User: The target is the Pseudomonadaceae LPS-assembly lipoprotein LptE: MKMLSSQRGMRTLASGTLLLGLLFLTGCGFQLRGAGVDNVKLDSLQVSAEDPHSAIVREVVDTLTREQVNISSAAAYQLHISAERQESKAITYSGRATPAEMSLTSQIEYVISDRQERVLVGPETLSTERVYVNDRDNVVGSGQEAELLRREMRRDLSRQLLFRLSSLSESELRAREQALGQPQ

The starting minibinder is: LRMLIIMIQSNREQLQRDLLRVRRYMRRNAGAPRRQRRQQRRIHRRVVQQIVRTNIRNNQQYIRDELRQAQ

Computed backbone of the complex, before any changes:
């Protein structure tokens, strides 16, 4: 405490904390420029689904392709996606028993397996929820809004799946294969 | 870490879009009778609270998942 700069030390500590916070917020920007590179460590995946022509499968494939994942039937590992389950619930009603507040929920389940269809990851459930106000005086507009929300929800589910895949590597999947006793 | 930041940013953009949808609804119904406006304000408050809680919950889950993967 022989430093008369104790207030300078407090300003330096406060500045350092603020600078650290700013660096945390902006310092990852350099890594974010590499979005699509190093986001998914798996070079390729086979994709299968309960409903292979569904909008959710198209969105997942599109998301994976944007992130440089090769979708190939020759891939060592398979991602399998369940059919999308959608629910719609009224949360509140107007005084005439007309829904006023709605909740949309969408879920998929996924599994990652090897070529022998042995499960390496999952089954895991991904879900997304949106709340919106039902406009009974504009039924057509409400239907169009719900459709837009369902598209956003499918994009959200696909991003959640990408996030889960980004934590996996081929070495980790190989280790899980070996733990199943494949090698003699 | 990169994907965690992307997910948090995406959730922030989703939050903004959801809040704008609710604001648009409130503007469209600003001319409604006083009793309907009071009900709409209650609904607006609950919907906004739920949207914010969902955003926080999702971000916390992504952070937990990232920490679990790190060890």
């Amino acid at each position: 405490m022989k430093m008369l700069s104790s207030q300078r030390g407090m300003r330096t500590l406060a500045s350092g904390t603020l600078l650290l916070g700013l660096l945390f917020l902006t310092g990852c920007g350099f890594q974010l420029r590499g979005a699509g590179v190093d986001n998914v460590k798996l070079d390729s995946l086979q994709v299968s689904a309960e409903d292979p022509h569904s909008a959710i499968v198209r969105e997942v494939v599109d998301t994976l392709t944007r992130e440089q994942v090769n979708i190939s039937s020759a891939a060592a590992y398979q991602l399998h996606i369940s059919a999308e389950r959608q629910e719609s619930k009224a949360i509140t009603y107007s005084g005439r028993a007309t829904p006023a507040e709605m909740s949309l929920t969408s879920q998929i389940e996924y599994v990652i397996s090897d070529r022998q269809e042995r499960v390496l990851v999952g089954p895991e459930t991904l879900s997304t929820e949106r709340v919106y106000v039902n406009d009974r005086d504009n039924v057509v507009g409400s239907g169009q809004e719900a459709e837009l929300l369902r598209r956003e929800m499918r994009r959200d589910l696909s991003r959640q799946l990408l996030f889960r895949l980004s934590s996996l590597s081929e070495s980790e999947l190989r280790a899980r294969e070996q733990a199943l006793g494949q090698p003699q | 870490l990169r994907m965690l930041i992307i997910m948090i940013q995406s959730n922030r953009e989703q939050l903004q879009r959801d809040l704008l949808r609710v604001r648009r609804y409130m503007r469209r119904n600003a001319g409604a009778p006083r009793r309907q406006r009071r009900q709409q304000r209650r609904i607006h408050r609950r919907v906004v609270q739920q949207i914010v809680r969902t955003n926080i919950r999702n971000n916390q889950q992504y952070i937990r998942d990232e920490l679990r993967q790190a060890q």

All structures and effects here come from computational prediction, with no experimental confirmation.

What does Q69→Y do to the binder?

Reply: Predicted affinity is essentially unchanged. Q69, in the binder's second helix, rests against target S167. Tyrosine keeps that contact and also reaches target R164, to no evident benefit. The starting design remains the incumbent.

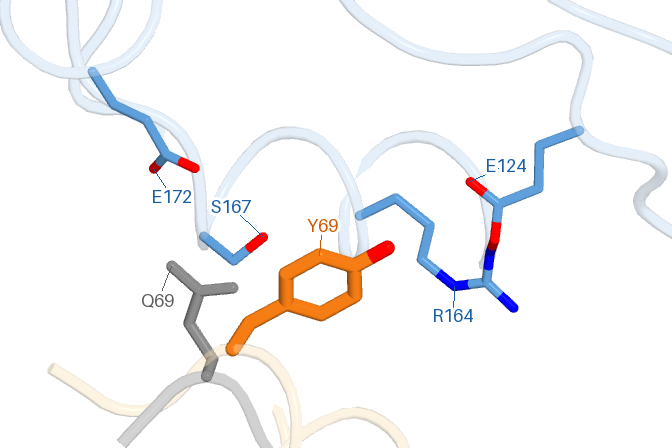
Q69→Y near target R164 and S167, with the old side chain gray, the new one orange and target residues blue. These views use one predicted model apiece and draw its polar contacts as dashes; the text counts only contacts that most of the models share.

User: What about R2→K + R21→N?

Reply: This mutant is about level with the incumbent in silico and is not kept. In the first helix, R2 only grazes target D38 and N39, and lysine finds no lasting partner. Asparagine gives up R21's salt bridge to target E152 and its contacts with E145 and L149. The binder docks differently, which may offset those losses.

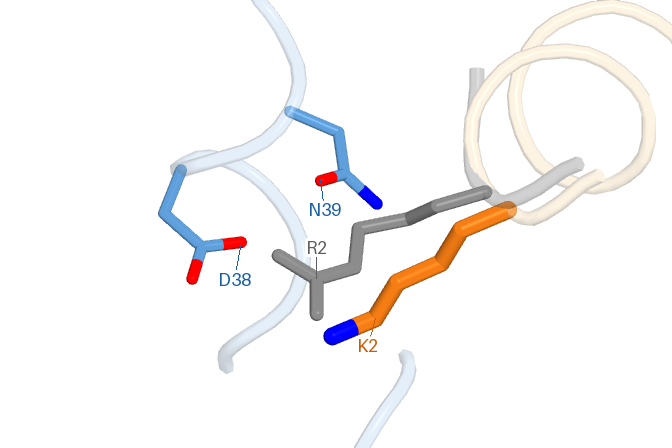
R2→K near target D38 and N39, with the old binder superimposed on the new pose.

User: And M3→Q?

Reply: Predicted affinity falls, so methionine stays. M3, in the first helix, lies against target N39, L162, F163 and S166. Glutamine is similar in length but polar, and it loses L162. The leucine and phenylalanine probably favor a hydrophobic partner.

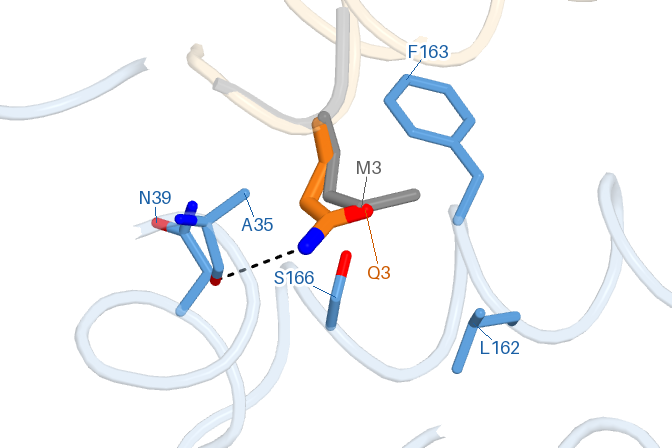
M3→Q beside target N39, L162, F163 and S166.

User: How does Q50→R + D65→E fare?

Reply: It is a better predicted binder and becomes the incumbent. Both positions are in the second helix. Q50 touches target V131; the longer, positive arginine keeps that contact, reaches I91 and forms a salt bridge with E129. Binder E65 stays against target F163 but lacks aspartate's salt bridge to R164, while binder Q69 gains a hydrogen bond to target S167. Arginine's new contacts are a plausible cause, though neither mutation is tried alone.

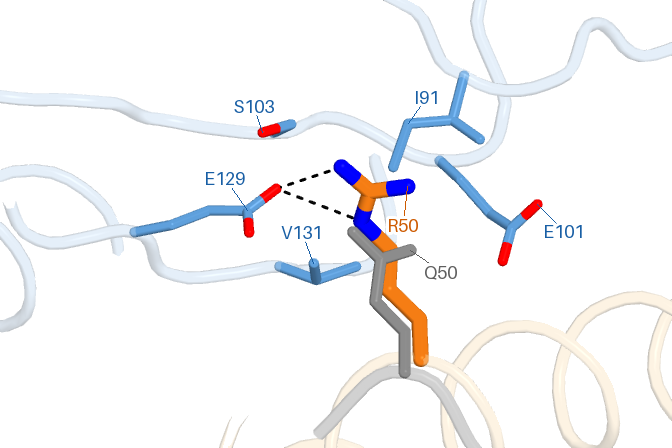
Q50→R among target I91, E129 and V131.

User: What happens with V47→D + R50→S?

Reply: Predicted affinity falls sharply, with no reliable placement for the binder, and the pair is dropped. In the incumbent, V47 in the second helix nestles against target E101 and V131, with a backbone hydrogen bond to E101. Aspartate would put negative charge beside that glutamate, and serine is too short to replace R50's bridge to target E129. Either could be responsible.

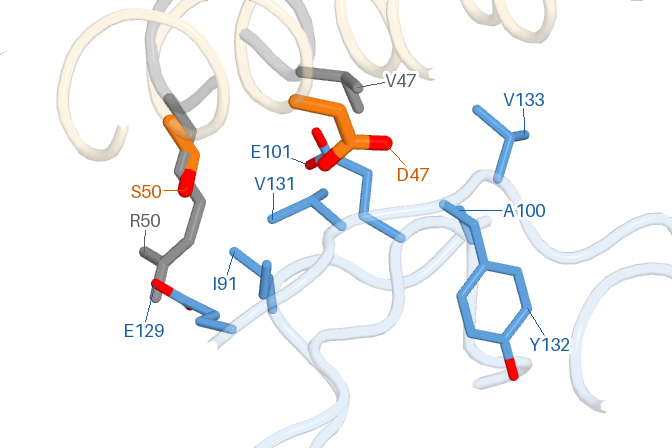
V47→D + R50→S near target E101, E129 and V131, with the mutant superimposed on the earlier pose.

User: And Q14→S + E65→Q?

Reply: No real change in affinity is expected, so the incumbent stands. In the first helix, serine loses Q14's hydrogen bond to target R130 and only brushes that residue. Binder Q65 keeps the contact with target F163 and adds a hydrogen bond to its backbone. The binder also moves, bringing its R17 and R21 near the like-charged target R130. Gains and losses may cancel.

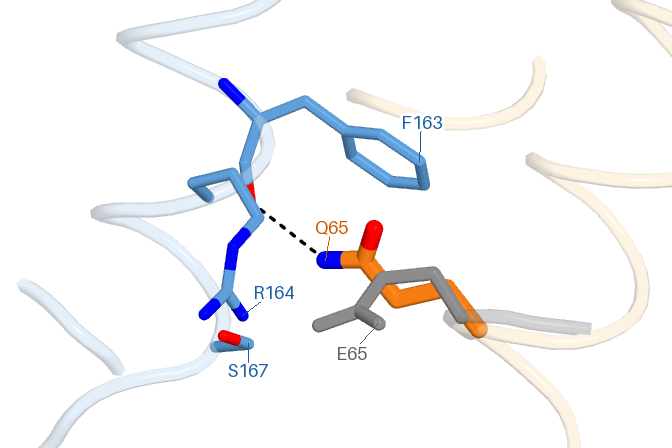
E65→Q near target F163 and R164, with the old binder superimposed on the new pose.

User: What does V47→R + Y62→F do?

Reply: It underperforms badly in silico, yields no dependable complex and is discarded. Arginine could in principle pair with target E101, but may be too bulky for valine's place beside V131. Binder Y62, in the second helix, lies against target Q160 and F163, and phenylalanine removes only its hydroxyl. That makes position 47 the likelier cause, without proving it.

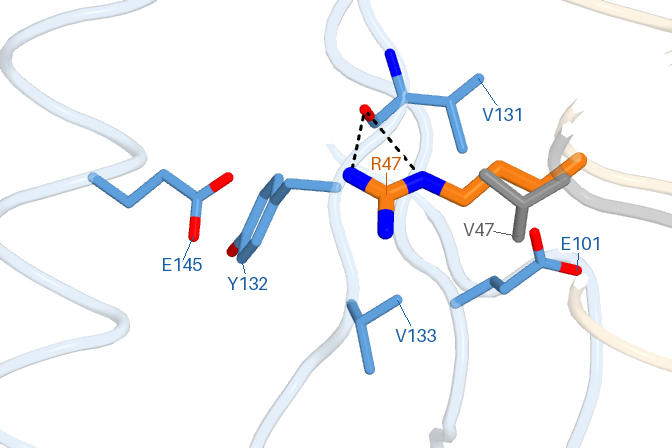
V47→R near target E101, V131 and V133.

User: How about S10→D + R21→E?

Reply: This is a much poorer predicted binder, with no trustworthy docking, so neither mutation is kept. In the incumbent's first helix, S10 hydrogen-bonds to target R159, and R21 forms salt bridges with target E145 and E152. The mutant carrying N21 tolerates losing the positive charge, but glutamate goes further and would likely repel those acids. Aspartate at 10 looks compatible with R159, yet its share is unknown.

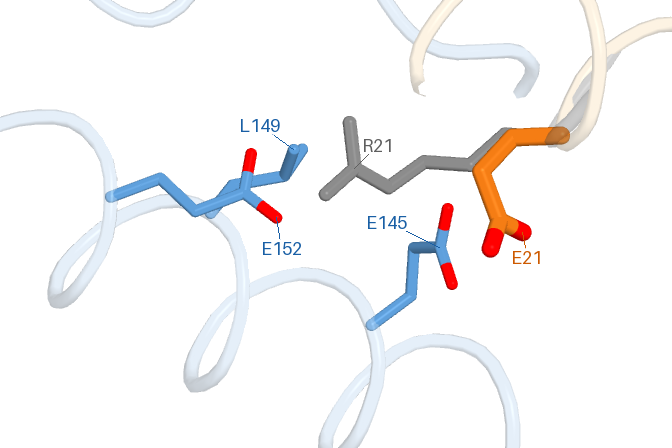
R21→E near target E145, L149 and E152, with the mutant superimposed on the earlier pose.

User: And S10→A + Y25→W?

Reply: The pair is expected to enhance affinity and makes the new incumbent. Alanine still touches target R159 without serine's hydrogen bond. Farther along the first helix, tryptophan covers target V133 and D135, as tyrosine does. The binder settles a little differently: its R50 gains a salt bridge to target E101, while its I43 loses E101 and its Y62 loses target Q160. Alanine's helix preference or tryptophan's broader ring could help, but their effects cannot be separated.

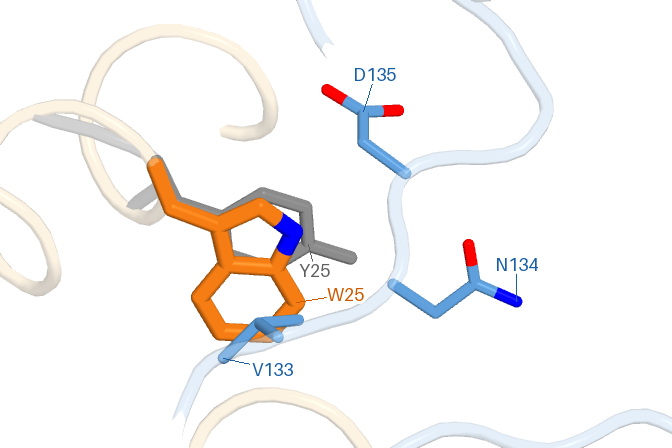
Y25→W beside target V133 and D135.

User: What about Q61→N + E65→D?

Reply: Predicted affinity drops, and the incumbent holds. Both mutations shorten a second-helix side chain. Q61 skims target R164, whereas asparagine makes no consistent contact. E65 now lies against target F163 and R164; aspartate bridges to R164 but loses F163, and binder R50 loses its bridge to target E101. Since Q65 is tolerated in its paired mutant, reach may matter more than charge at 65.

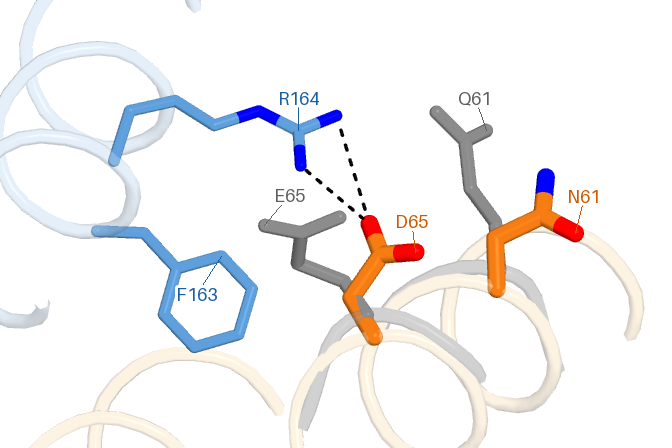
Q61→N + E65→D near target F163 and R164.

User: How does M7→E + V47→A turn out?

Reply: It is expected to reduce affinity greatly and is not adopted. M7, in the first helix, spans target R159, Q160 and F163. Glutamate forms a salt bridge with R159 but loses the others. Binder A47 keeps target E101 but no longer reaches V131 or V133. Lost hydrophobic contact at either site may outweigh the new charge pair.

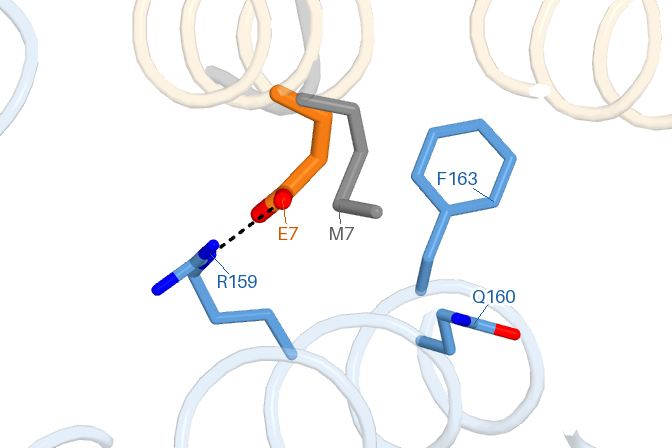
M7→E beside target R159, Q160 and F163.

User: And R46→K?

Reply: The mutant underperforms in silico, so arginine stays. R46, in the second helix, forms a salt bridge with target E101, while lysine only grazes T92 and E101. Binder R50 also loses its bridge to E101, and binder W25 loses target D135. The charge is the same, so arginine's longer reach and broad guanidinium group probably matter.

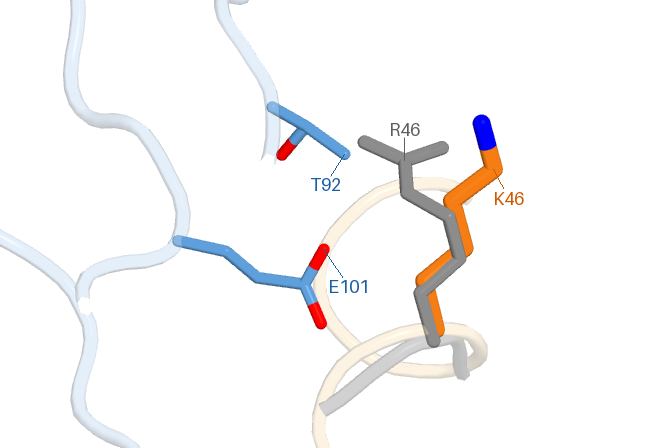
R46→K near target T92 and E101.

User: What does T54→I do?

Reply: Predicted affinity rises, and this mutant takes over as incumbent. In the second helix, threonine hardly reaches target E129, whereas isoleucine sits against it. The larger nonpolar side chain may cover the glutamate's carbon stem, and it also suits a helix better. Elsewhere, binder R2 gains a salt bridge to target D38 and binder Q14 loses its hydrogen bond to target R130, so the effect may not be purely local.

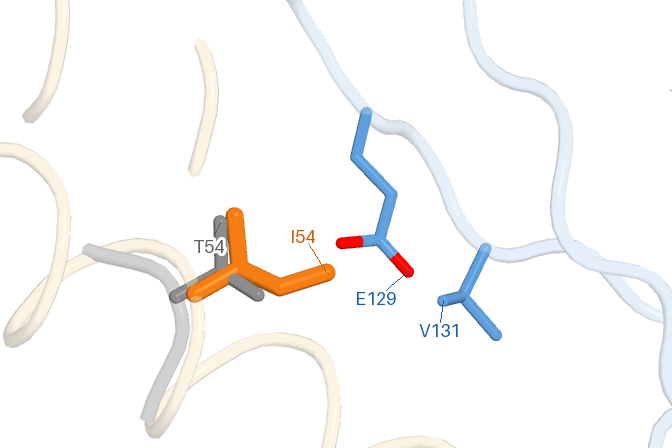
T54→I near target E129 and V131.

User: How about R28→E + I43→V?

Reply: Predicted affinity holds about steady, and the pair is not carried forward. Glutamate replaces R28's salt bridge to target D135, at the far end of the first helix, with a like-charge encounter. In the second helix, I43 lightly touches target A100 and V133, and valine only A100. The contacts do not explain why the charge reversal costs so little.

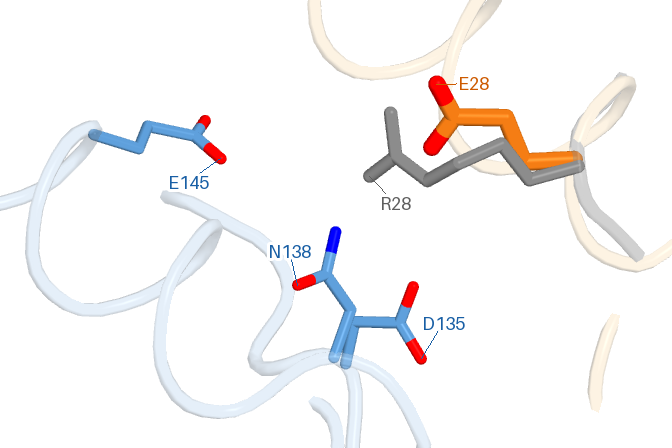
R28→E near target D135 and N138.

User: And N29→G?

Reply: It performs much like the incumbent in silico, which stays in place. Binder N29, in the first helix, only brushes target D135, so glycine probably has little to lose. Binder R2 meanwhile trades target D38 for V37.

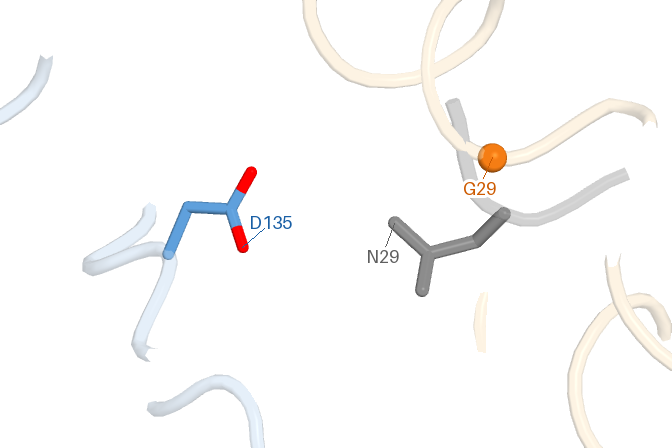
N29→G near target D135.

User: Which design is best overall?

Reply: The one carrying S10→A + Y25→W + Q50→R + T54→I + D65→E. It is a far better predicted binder than the start, with a confidently modelled interface.

Its sequence is: LRMLIIMIQANREQLQRDLLRVRRWMRRNAGAPRRQRRQQRRIHRRVVQRIVRINIRNNQQYIREELRQAQ

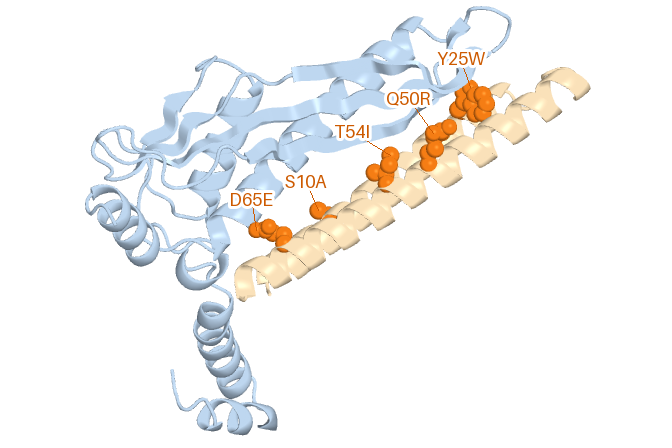
The final complex, with the target pale blue, the binder pale orange and side chains that differ from the start as orange spheres.

User: What does this target want from a binder?

Reply: The predictions favor hydrophobic contact in two areas. Binder M3 and M7, joined by Y62, cover the helical patch around target L162 and F163. Binder V47 and W25 meet the strand carrying target V131 and V133, with I54 against nearby E129.

They also favor long positive side chains facing the target's acids: binder R46 at E101, R57 at E129, and R17 and R21 at E152. Binder R50 lies across target I91 and V131, within reach of the strand glutamates. At binder position 65, glutamate or glutamine can rest on target F163, and a small residue such as alanine suffices at 10. Positions 28, 29, 43 and 69 tolerate the changes tried.

The clearest things to avoid are glutamine at 3 and lysine at 46, each unfavorable alone. Paired mutants also warn against charging or shrinking V47, acids at 7, 10 or 21, serine at 50, and shorter side chains at 61 and 65, though the blame there is shared. An extra salt bridge does not ensure higher predicted affinity, especially when it comes at the cost of hydrophobic contact.